Minibinder variants against the glycine cleavage system H protein

The target is the glycine cleavage system H protein from Gloeobacter violaceus.

Target sequence: MALEYPEELKYLDSHEYLRVEGDTVVVGVTSYAVDQLGDIVFVSLPEEGDRINRGDSFGSIESVKAVEELYAPLSGTVLSVNTVAVEDPALIGSDPYGDGWLIKVRLADPADELGETMTAEEYRERVEG

Starting binder sequence: SAALKARHFRLANQFIAIVAREGDPEFAEELARIFDREINESDLSPREFEELFRELLERFRERRAARQ

Predicted complex (target, then binder):
Amino acid sequence: MALEYPEELKYLDSHEYLRVEGDTVVVGVTSYAVDQLGDIVFVSLPEEGDRINRGDSFGSIESVKAVEELYAPLSGTVLSVNTVAVEDPALIGSDPYGDGWLIKVRLADPADELGETMTAEEYRERVEG
Amino acid sequence: SAALKARHFRLANQFIAIVAREGDPEFAEELARIFDREINESDLSPREFEELFRELLERFRERRAARQ
């Protein structure tokens, strides 16, 4: 099945996506990341209320093949963590853009930096060439 | 707590099932014994469980590499 890259999302080189909802951003991993990882068995995420800073690791995602760091796309405060995905990491692999989201973040500066991400077409070209 | 132990076992059982599916039933059985002992006897915090899980996952990765 061909990998999907929803057009409404923004994408990072480190294979996180952003769904922008006002001053709140939903962060997850792309279908490409899921494909590369294989069976996801563990995810480590921050807690609600934690501050995250752009470029820093906010957690990790682990499969039987690899461990990958999750990088903060922007600075902000964690509003929500997907505890369903923490309890059942396979959900991240089966529904990365829907129920498999990871965290929701309130932006430190709503005017900041959303233009530094890739569109779906740019991301697809980057990872599929 | 009982809820925390249930969470630990859910993750452990998922990992065990994957290991068995990957063709390593001996390690799957060993994992079952280790997780059962550690989760029941140690009342693991989330952090302690994460450390145990990562250790065992790395051991599985080493076993996969050795079989190639």

All structures and binding outcomes here are computed predictions, and experiments might show something different.

1. Problem: What does swapping Phe53 to Asp, in helix 3, do to the starting binder? Solution: Predicted affinity is far lower. Phe53 rests against target Val41 and Phe42, whereas the Asp candidate has no reliable modelled pose. A small, charged side chain probably suits this hydrophobic patch poorly. The starting design remains the baseline.

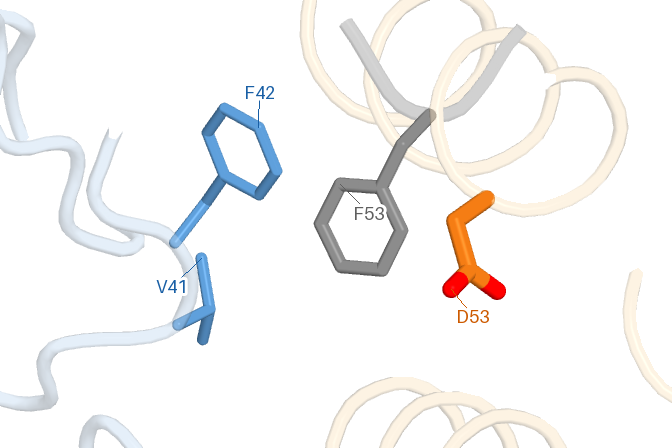
Phe53 to Asp beside target Val41 and Phe42, with the old side chain gray, the new one orange and target residues blue. Dashes in these pictures mark polar contacts in a single prediction; the text counts only contacts that most of the models share.

2. Problem: How does Arg64 to Trp, late in binder helix 3, fare? Solution: It performs about the same in silico. Arginine only grazes target Val64 and Lys65, and tryptophan makes no lasting contact, so the baseline stays.

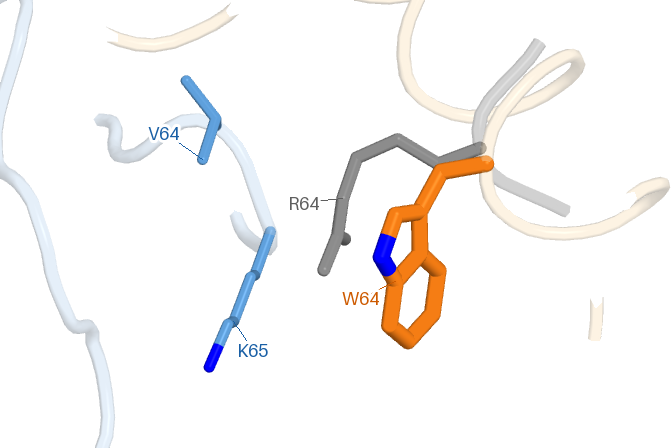
Arg64 to Trp near target Val64 and Lys65.

3. Problem: What follows from Leu57 to Tyr in binder helix 3? Solution: The candidate is a poorer predicted binder. Leucine sits against target Val41, Glu62 and Val64; with tyrosine, the binder's placement is uncertain. The larger ring may not fit this space.

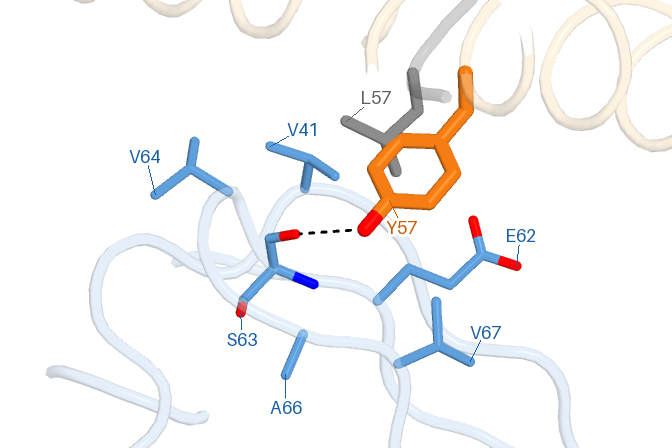
Leu57 to Tyr among target Val41, Glu62 and Val64.

4. Problem: Does Glu22 to Pro, in binder helix 1, make a difference? Solution: Predicted affinity is essentially unchanged. Glutamate lies near the similarly charged target Asp39. Proline removes that pairing and has no stable contact itself, while binder Arg64 settles against target Lys65. The repulsion may be minor, and Glu22 stays.

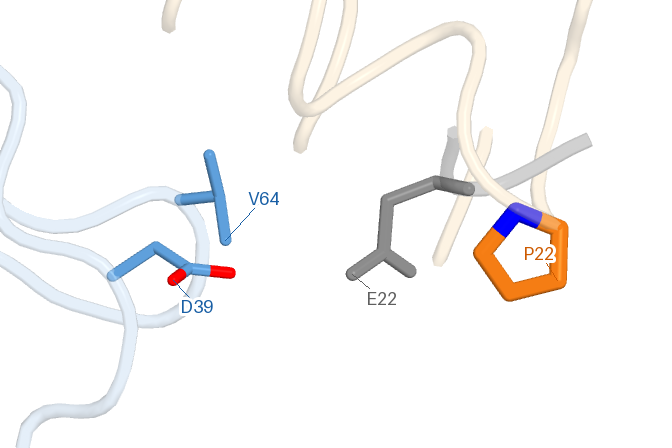
Glu22 to Pro near target Asp39 and Val64.

5. Problem: What is the effect of Leu11 to Lys in binder helix 1? Solution: The candidate roughly ties the baseline in silico and is not kept. Leucine lies against target Phe42 and Pro89, whereas lysine only brushes target Val41, Glu87 and Pro89. Hydrogen bonds to target Ser44 and Ser60 disappear, but binder Arg54 and Leu57 gain contact with target Phe42, which may compensate.

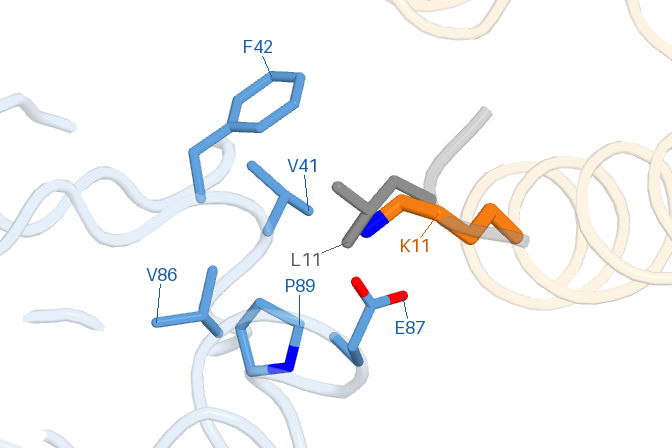
Leu11 to Lys beside target Phe42, Glu87 and Pro89.

6. Problem: How does Arg61 to His, in binder helix 3, compare? Solution: It underperforms in silico. Arginine forms a salt bridge with target Glu62 and hydrogen bonds to the target backbone at Ser63 and Ala66. Histidine yields no dependable pose, perhaps because it gives up these links without offering a suitable substitute.

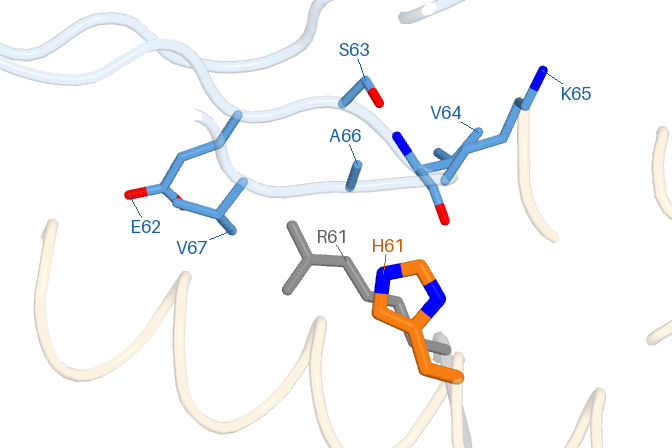
Arg61 to His beside target Glu62 through Val67.

7. Problem: What happens with Arg61 to Leu at the same position? Solution: Predicted affinity is far higher, and this candidate becomes the baseline. Leucine trades arginine's polar links for packing against target Val64 and Lys65. Binder Arg54 gains contact with target Val67, and binder Arg64 hydrogen bonds to the backbone of target Val64. Binder Gln14 and Leu57 lose their contacts with target Asp88 and Val64, respectively. A compact hydrophobic side chain seems to suit this target loop well enough to outweigh the losses.

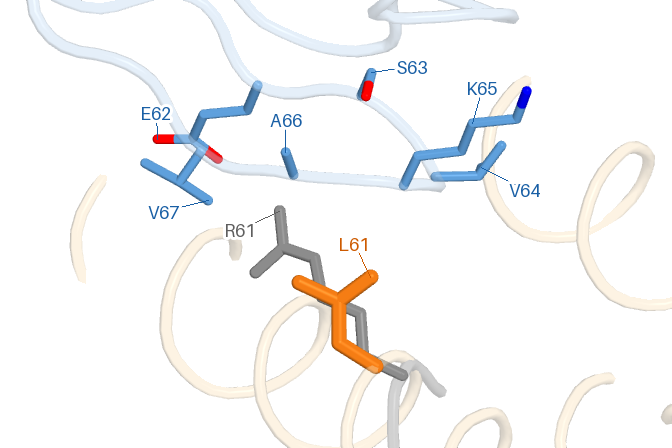
Arg61 to Leu beside target Glu62 through Val67.

8. Problem: What does Leu57 to Ser do in binder helix 3? Solution: It greatly underperforms the new baseline in silico. Leu57 now leans on target Glu62, and with serine the complex has no trustworthy pose. Serine is probably too small and polar to replace that packing.

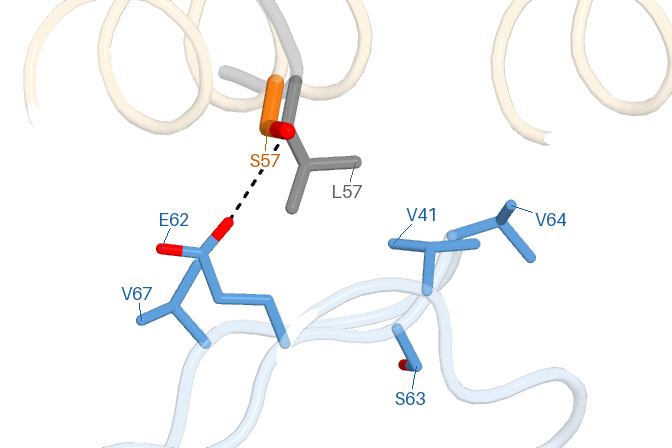
Leu57 to Ser near target Val41, Glu62 and Val67.

9. Problem: How does Glu50 to Lys, a charge reversal in binder helix 3, turn out? Solution: Predicted affinity is lower. Both side chains touch target Phe42 and hydrogen bond to target Ser44, and lysine even removes a like-charge pairing with target Glu62. The contacts do not explain the decline.

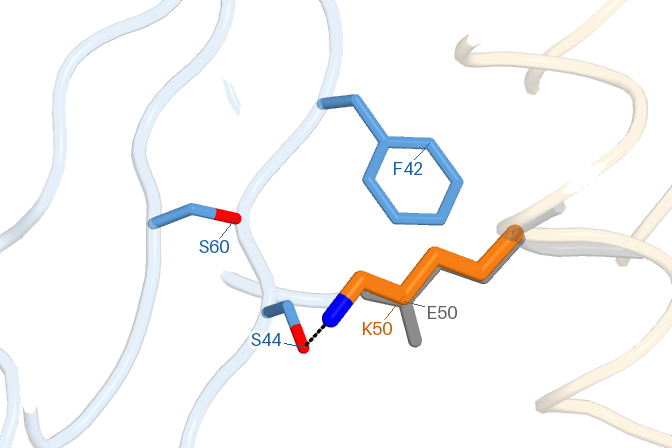
Glu50 to Lys beside target Phe42, Ser44 and Ser60.

10. Problem: What comes of Phe53 to Trp in binder helix 3? Solution: The result is a much poorer predicted binder. Phenylalanine's packing on target Val41 and Phe42 gives way to an uncertain pose. Tryptophan is also aromatic, but its double ring may be too bulky.

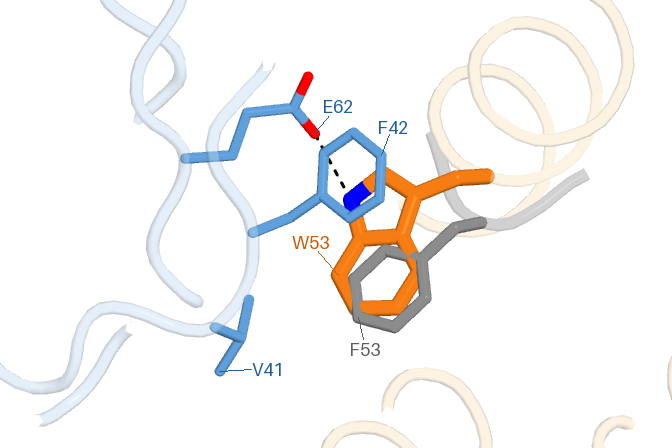
Phe53 to Trp beside target Val41, Phe42 and Glu62.

11. Problem: How does Phe53 to Tyr fare at that position? Solution: It underperforms by a wide margin in silico, with no convincing pose. Tyrosine adds only a hydroxyl, which may be hard to bury against target Val41 and Phe42. Together, the swaps here suggest that both size and nonpolar character matter.

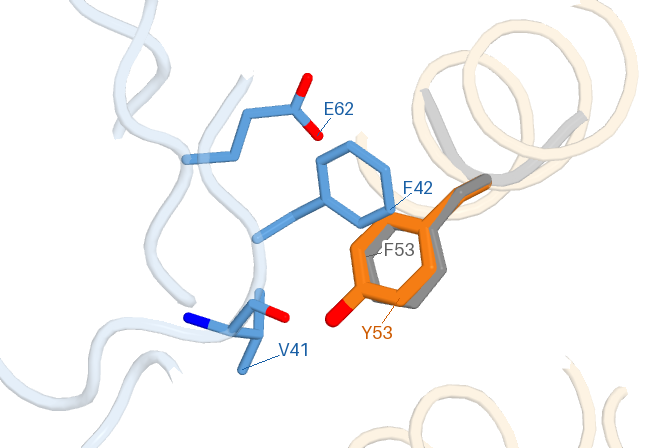
Phe53 to Tyr, laid onto the earlier design's pose, beside target Val41, Phe42 and Glu62.

12. Problem: What is the result of Ile18 to Ala in binder helix 1? Solution: This candidate is a better predicted binder and becomes the baseline, retaining Leu61. Isoleucine touches target Asp39 and Val64, while alanine reaches only Asp39. Binder Gln14 regains its hydrogen bond to target Asp88, and binder Phe15 and Glu22 meet target Val41 and Val64, respectively, although binder Arg64 loses its bond to the target backbone. The smaller residue may let helix 1 settle more comfortably.

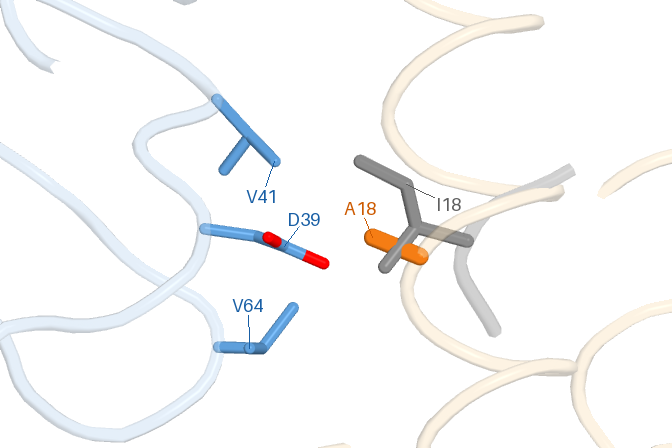
Ile18 to Ala near target Asp39, Val41 and Val64.

13. Problem: Where does Arg64 to Tyr, in binder helix 3, leave the design? Solution: Its predicted affinity is much lower. Either residue contacts target Lys65, but binder Arg54 loses packing on target Glu62 and Val67, and binder Leu61 parts from target Ala66. These losses may outweigh a new contact between binder Phe15 and target Val64.

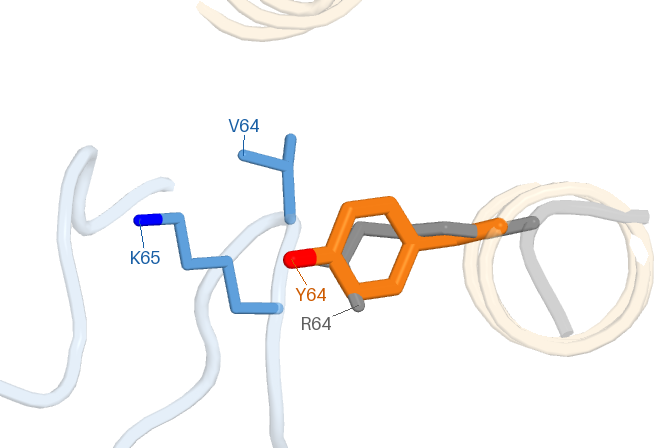
Arg64 to Tyr near target Val64 and Lys65.

14. Problem: What does Leu11 to Val change in binder helix 1? Solution: It makes a far poorer predicted binder. Leucine spans target Phe42 and Pro89, while valine touches only Phe42. Since the longer lysine is tolerated in the starting design, reach may matter more here than hydrophobicity alone.

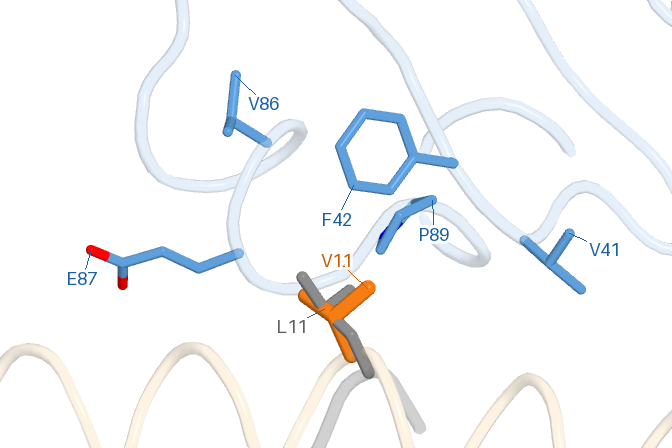
Leu11 to Val beside target Phe42 and Pro89.

15. Problem: How does Leu57 to Arg, in binder helix 3, perform? Solution: It strongly underperforms in silico. Leucine packs against target Glu62 and Val67; arginine instead forms a salt bridge with Glu62, hydrogen bonds to the target's Ser63 backbone and touches its Val64. The pose shifts, and although helix 1 gains some contacts, binder Leu11, Gln14 and Phe15 lose target Pro89, Asp88 and Val41, respectively. The new polar links apparently come at the expense of overall fit.

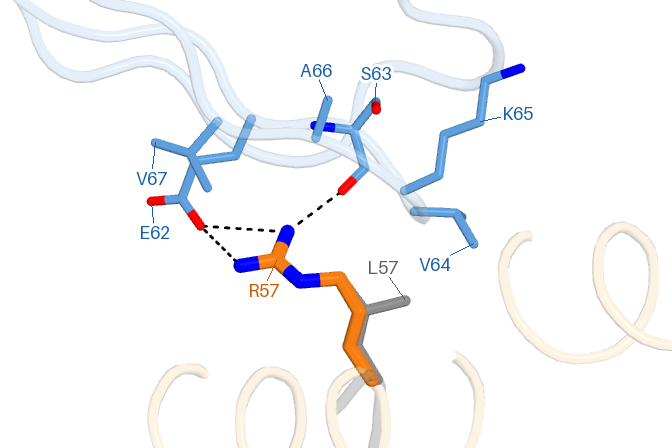
Leu57 to Arg, with the old binder laid onto the new pose, beside target Glu62 through Val67.

16. Problem: What follows from Arg54 to Pro in binder helix 3? Solution: Predicted affinity is far lower. Arginine hydrogen bonds to target Ser60, pairs with target Glu62 and touches target Val67. The proline candidate has no well-defined pose, probably because proline cannot supply those polar links and tends to disrupt helices.

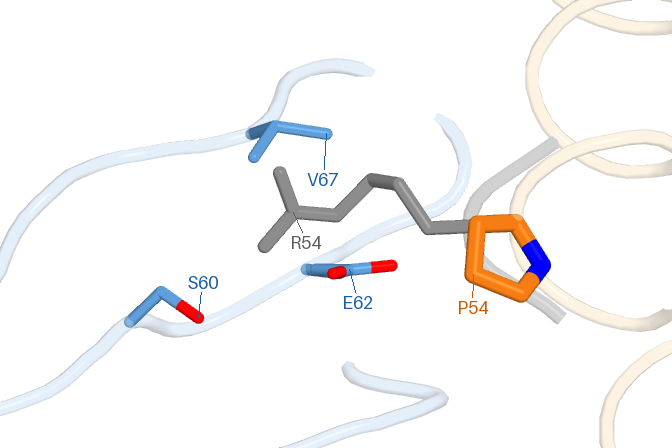
Arg54 to Pro near target Ser60, Glu62 and Val67.

The best design overall carries Arg61 to Leu and Ile18 to Ala. It is a far better predicted binder than the start, and its interface is modelled with confidence.

Final binder sequence: SAALKARHFRLANQFIAAVAREGDPEFAEELARIFDREINESDLSPREFEELFRELLERFLERRAARQ

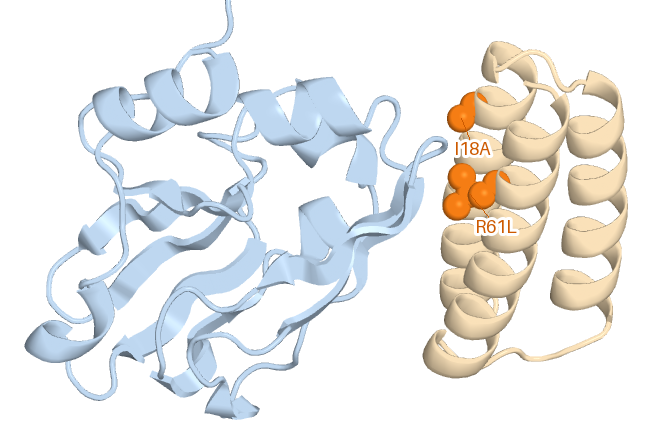
The final complex, with the target pale blue, the binder pale orange and the changed side chains, Ala18 and Leu61, as orange spheres.

The predictions favor a binder that covers target Val41 and Phe42 with well-fitted hydrophobic side chains: Phe53, supported by Phe15, Phe49 and a Leu11 long enough to reach target Pro89. Along target Glu62 through Val67, they favor leucines at binder positions 57 and 61, with Arg54 supplying the salt bridge to Glu62. A small residue suits binder position 18. Binder Arg7, Gln14 and Arg21 add polar links to target Glu87, Asp88 and Asp39, though no swap tests them.

The swaps to avoid, by these predictions, put charge, extra bulk or a hydroxyl at binder position 53, serine, tyrosine or arginine at 57, valine at 11, lysine at 50, proline at 54, histidine at 61 or tyrosine at 64. At positions 57 and 61, snug nonpolar packing appears to be worth more than additional polar bonds.